The target is a KTSC domain-containing protein from Bacillus.

Target sequence: MKRDPVQSTAMKSVGYEVAKQIVEVEFPDGDVYQYYPVPENIYKEFITADSLGTFFNKHIKPHYECRRINK

Starting nanobody, numbered sequentially: QVQLQESGGGLVQAGDSLRLSCTTSGSISSIVLIGWFRQAPGEEREFGASIHRSGSTSYADSVKGRFTISRDNAKNTVYLQMNSLKAEDTAVYYCAALDRRAGGFATDWDYWGQGTQVTVSS

Structure prediction before any mutation:
């Protein structure tokens, strides 16, 4: 999945795949996780949040299935 | 194996509505996502809408507000309600399924139907 770099201490890059409703997150240690099914409106709020790490920990991490794809 | 069968395609006038059905059969317990794609002649296949087994839906911008995806679990059927059809909606419509055990989230859907033609005349 294509990811775009982000300005955050919590993550290096984030991507979204609309057909599968997948948010993909690369963390600073190089781990990559997929979260699904994340609605597109939640993804748009996420990438525009004042703190991506805070939004992620509150609105994404506890609510969606995830899997590691790199490690 | 999983089989997908589309139905409900046809010839309609611009502004009309049409409802497509995608019926799934076989080993479907691990299917997590059903989606509708469309392909016009000479074009690449385009995502339209998807529904996760949780009920979460997603839509391409080109169909938002006009198309609604839903499902009837008792019939193992996913519907695409297409309203306010336009000539540019003319395409072969395919349903596709994603199996959580297949491992390939990046590029490919695991199962595809044969397609149903939708033609919208002006």

All structures and binding changes here come from a computational model assessing predicted interfaces, not from measurements.

## Design 1

Problem: Is Y59H, in the binder's CDR2, predicted to be deleterious to binding?

Solution: No, it is neutral. Tyr59 only grazes the target's Val18, and histidine makes no lasting contact, so little seems at stake. The starting sequence remains the working design.

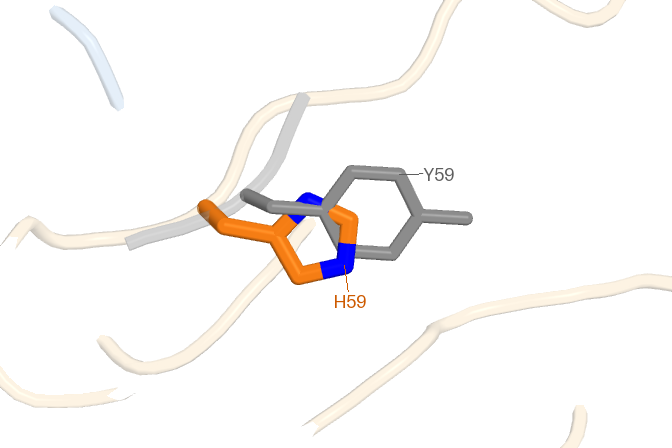
Y59H, with the old side chain gray and the new one orange; target residues, blue in these close-ups, are too distant to appear here. These views use one predicted model apiece and draw its polar contacts as dashes; the text follows the consensus of the predictions, so the two can differ.

## Design 2

Problem: Is the CDR2 variant S58P expected to bind worse?

Solution: Yes, worse. Ser58 hydrogen-bonds to the backbone of target Val18 and rests against Gln21. The proline variant cannot be placed reliably, perhaps because the ring constrains the binder's backbone and removes its amide hydrogen. Serine stays.

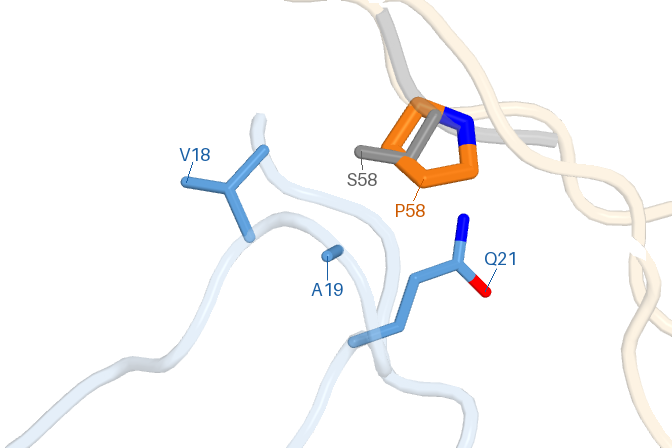
S58P with target Val18, Ala19 and Gln21.

## Design 3

Problem: Is S50L, in CDR2, predicted to harm or help the complex?

Solution: It harms it. Ser50 hydrogen-bonds to the backbone of target Ala19, and with leucine the binding arrangement becomes uncertain. Leucine cannot make that bond and is probably too bulky so near the target's main chain. It is dropped.

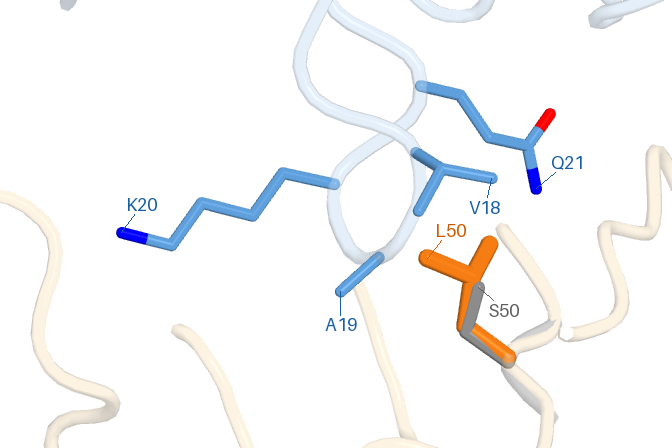
S50L laid onto the earlier pose, with target Val18, Ala19, Lys20 and Gln21.

## Design 4

Problem: What is the likely effect of S56F in CDR2?

Solution: A predicted loss in binding. Ser56 hydrogen-bonds to target Gln21 through both backbone and side chain, and touches Pro37. Phenylalanine yields no dependable pose, plausibly because a large ring replaces a small, well-placed hydroxyl. Serine stays.

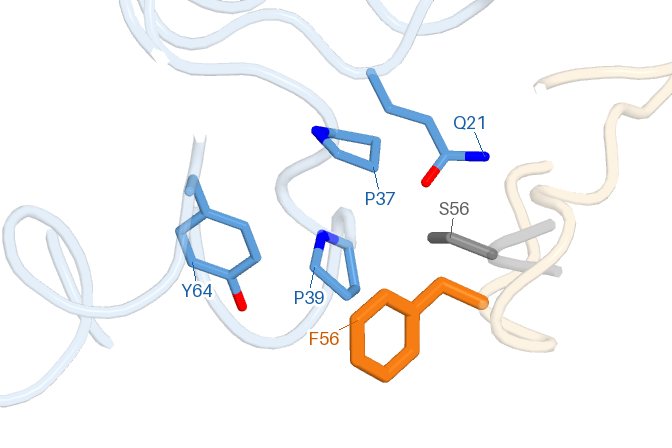
S56F with target Gln21, Pro37, Pro39 and Tyr64.

## Design 5

Problem: Is S58A an upgrade?

Solution: Yes, a predicted upgrade. Alanine gives up the hydrogen bond to target Val18's backbone but sits against both Val18 and Gln21. A methyl group may suit this partly nonpolar spot better than a hydroxyl that must shed water. Proline's earlier trouble therefore probably lies with its ring. S58A enters the working design.

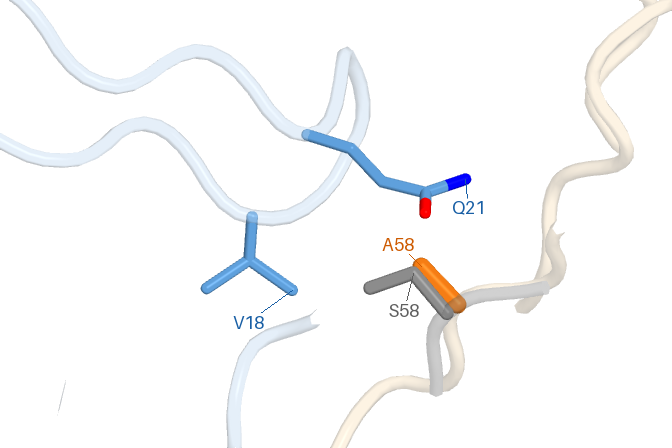
S58A with target Val18 and Gln21.

## Design 6

Problem: Does the CDR3 variant L98Y lose or gain predicted affinity relative to the working design?

Solution: Neither. Leucine and tyrosine both lie against target Lys20, so the larger side chain appears to fit without adding anything. Leucine is retained.

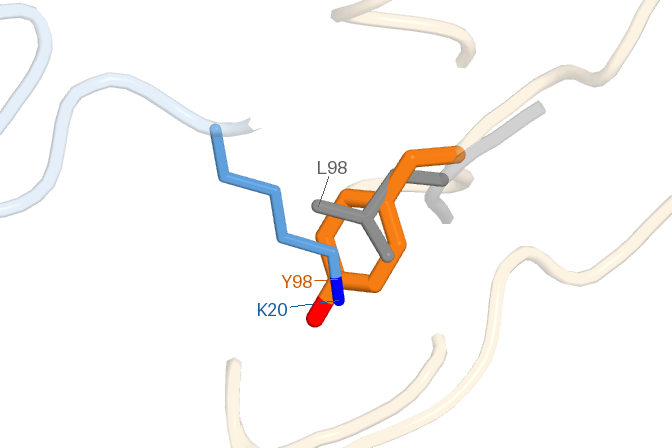
L98Y with target Lys20.

## Design 7

Problem: Is R100Q, in CDR3, expected to be deleterious?

Solution: No, it is about neutral. Arg100's salt bridge to target Glu65 disappears, glutamine finds no stable partner, and the binder's Asp61 comes near the like-charged target Glu40. These contacts do not explain the tie, though an exposed salt bridge may be worth little. Arginine stays.

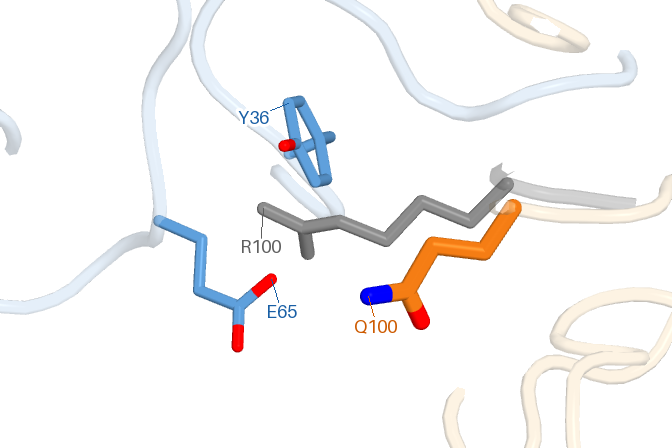
R100Q with target Tyr36 and Glu65.

## Design 8

Problem: Is the S50D variant predicted to bind worse?

Solution: Yes, much worse. Serine's hydrogen bond to target Ala19's backbone gives way to a complex that cannot be modelled with confidence. Aspartate is larger, and burying its charge, possibly against a backbone carbonyl, would be costly. It is discarded.

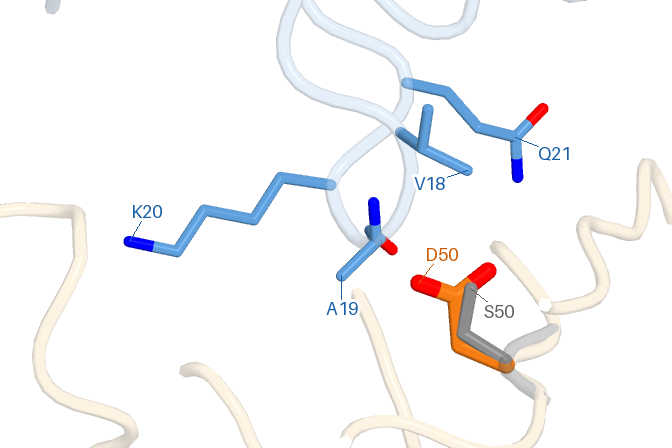
S50D laid onto the earlier pose, with target Val18, Ala19, Lys20 and Gln21.

## Design 9

Problem: Is S56G harmful or helpful to the modelled complex?

Solution: Harmful. Glycine keeps the backbone hydrogen bond to target Gln21 but loses the side-chain one. This suggests the hydroxyl matters, although added flexibility could also contribute. Ser56 stays.

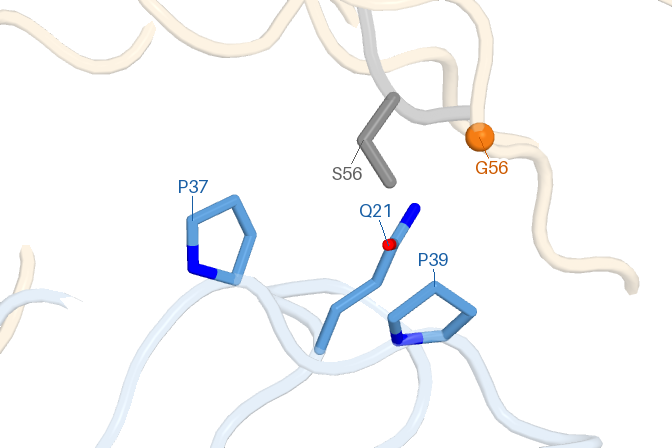
S56G with target Gln21, Pro37 and Pro39.

## Design 10

Problem: What is the likely effect of S50N?

Solution: A computed loss in binding, with no trustworthy pose. Asparagine can donate hydrogen bonds, yet it does not substitute for serine against target Ala19. Leucine, aspartate and asparagine all exceed serine in size, which points to limited room. Ser50 is kept.

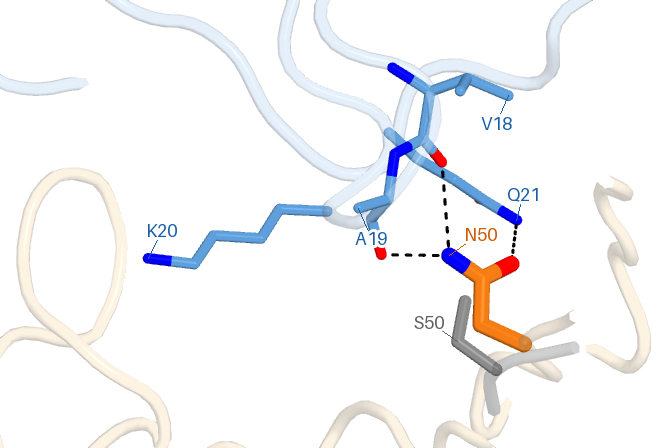
S50N with target Val18, Ala19, Lys20 and Gln21.

## Design 11

Problem: Is W109I, in CDR3, an upgrade?

Solution: No, a large predicted downgrade. Trp109 lies against target Ala19 and Lys20, whereas isoleucine leaves the pose unresolved. A short, branched side chain probably cannot replace the broad indole surface. Tryptophan stays.

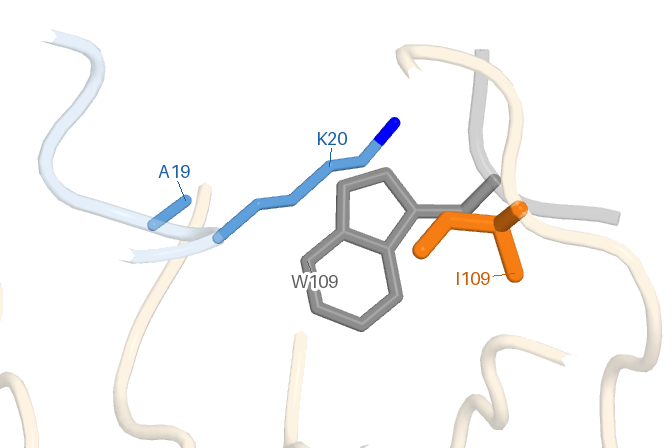
W109I with target Ala19 and Lys20.

## Design 12

Problem: Does combining L33Y in CDR1 with S56T and L98Q lose or gain predicted affinity?

Solution: It gains affinity in the model. Both leucines simply touch target Lys20. Tyr33 keeps that contact, hydrogen-bonds to the Lys20 backbone and reaches target Tyr36, while Gln98 both touches and hydrogen-bonds to Lys20. Thr56 loses serine's bonds to target Gln21 and only brushes Gln21, Pro37 and Pro39.

Elsewhere, the backbone of binder Thr57 gains a bond to Gln21, that of binder Thr107 loses one to Lys20, and Ala58 leaves target Val18. The new bonds to Lys20 may outweigh the losses, but no single substitution can be credited from this design. All three are carried forward.

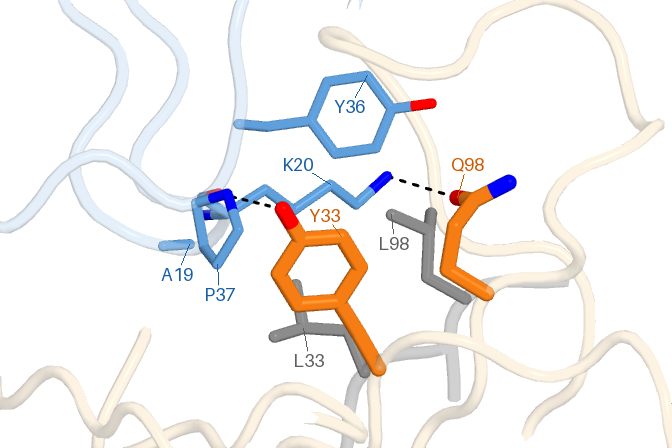
L33Y and L98Q with target Ala19, Lys20, Tyr36 and Pro37.

## Design 13

Problem: Is W109Y predicted to be deleterious?

Solution: Yes, severely. The tryptophan contacts with target Ala19 and Lys20 again give way to an uncertain pose. Aromatic character alone seems insufficient, so the size and shape of the indole probably matter. Trp109 remains.

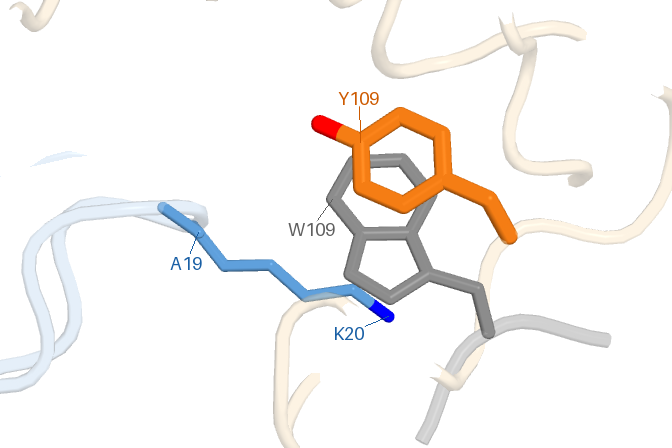
W109Y with target Ala19 and Lys20.

## Design 14

Problem: Is the Y33F variant expected to bind worse?

Solution: Yes, worse. Phenylalanine still touches target Lys20 but loses the bond to its backbone and the contact with target Tyr36. Binder Ala58 regains Val18, and Thr57 lets go of Gln21. Since only a hydroxyl is removed, its hydrogen bond is the likely source of tyrosine's advantage. Tyr33 is kept.

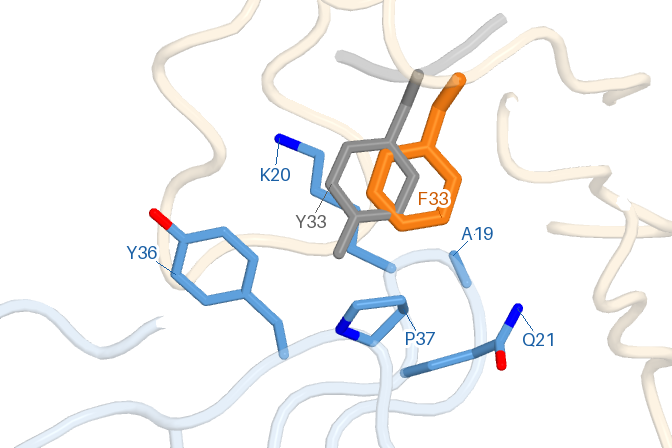
Y33F with target Ala19, Lys20, Gln21, Tyr36 and Pro37.

## Design 15

Problem: Are Y33Q and the CDR3 substitutions R100K and A106I together predicted to harm or help?

Solution: They harm the complex greatly, and no reliable pose emerges. In the working design, Tyr33 engages target Lys20 and Tyr36, Arg100 pairs with Glu65, and Ala106 skims Met1, Glu17, Lys20, Ile22 and Gln34. Losing the tyrosine or crowding position 106 could be responsible, but the effects cannot be separated. None is adopted.

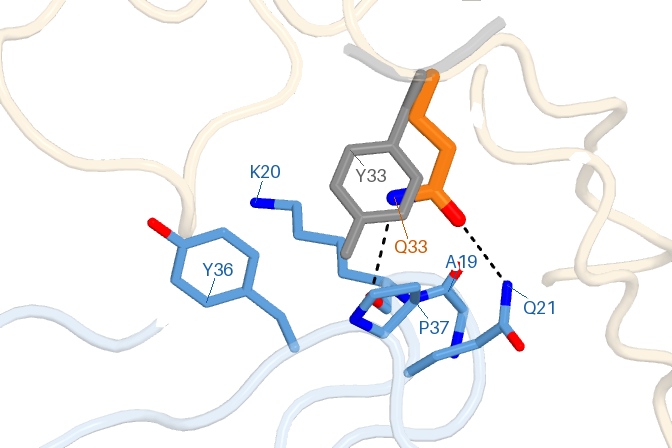
Y33Q with target Ala19, Lys20, Gln21, Tyr36 and Pro37.

## Design 16

Problem: What is the likely effect of T56S?

Solution: A predicted gain in binding. Threonine's glancing contacts give way to serine's two hydrogen bonds with target Gln21 and its contact with Pro37. Binder Ala58 returns to Val18, while Thr57 loses its bond to Gln21. Threonine's extra methyl probably hinders the fit, implying that design 12 improves despite S56T. Serine is adopted.

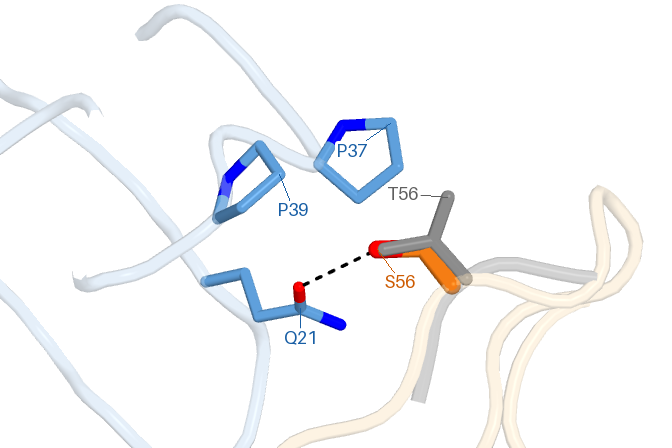
T56S with target Gln21, Pro37 and Pro39.

## What the target wants

The best design overall carries L33Y, S58A and L98Q. It is predicted to bind far better than the starting nanobody, with a moderately confident interface.

Final sequence: QVQLQESGGGLVQAGDSLRLSCTTSGSISSIVYIGWFRQAPGEEREFGASIHRSGSTAYADSVKGRFTISRDNAKNTVYLQMNSLKAEDTAVYYCAAQDRRAGGFATDWDYWGQGTQVTVSS

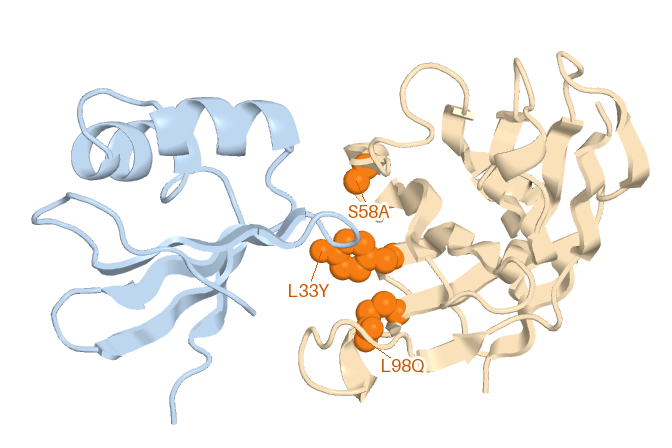
The final complex, target pale blue and binder pale orange, with side chains that differ from the start as orange spheres.

The predictions favor a binder that grips target Val18 through Gln21, with Lys20 at the center. Around that lysine they favor tyrosine at binder position 33, whose hydroxyl reaches the backbone, and tryptophan at 109, covering Ala19 and Lys20. Gln98 adds a hydrogen bond, though its separate contribution is untested.

In CDR2 they favor small side chains: serine at 50 for target Ala19's backbone, serine at 56 for Gln21, and alanine at 58 against Val18 and Gln21. Binder Phe47 contacts Val18 and Ala19, His52 meets Pro37, Phe105 lies against Ile22, Tyr36 and Arg67, and Lys64 pairs with Glu40, but none of these four is varied. Binder Tyr59 and Arg100 each tolerate the one replacement tried alone.

The predictions argue against larger or charged residues at 50, phenylalanine, glycine or threonine at 56, proline at 58, removing the hydroxyl at 33, and shrinking Trp109.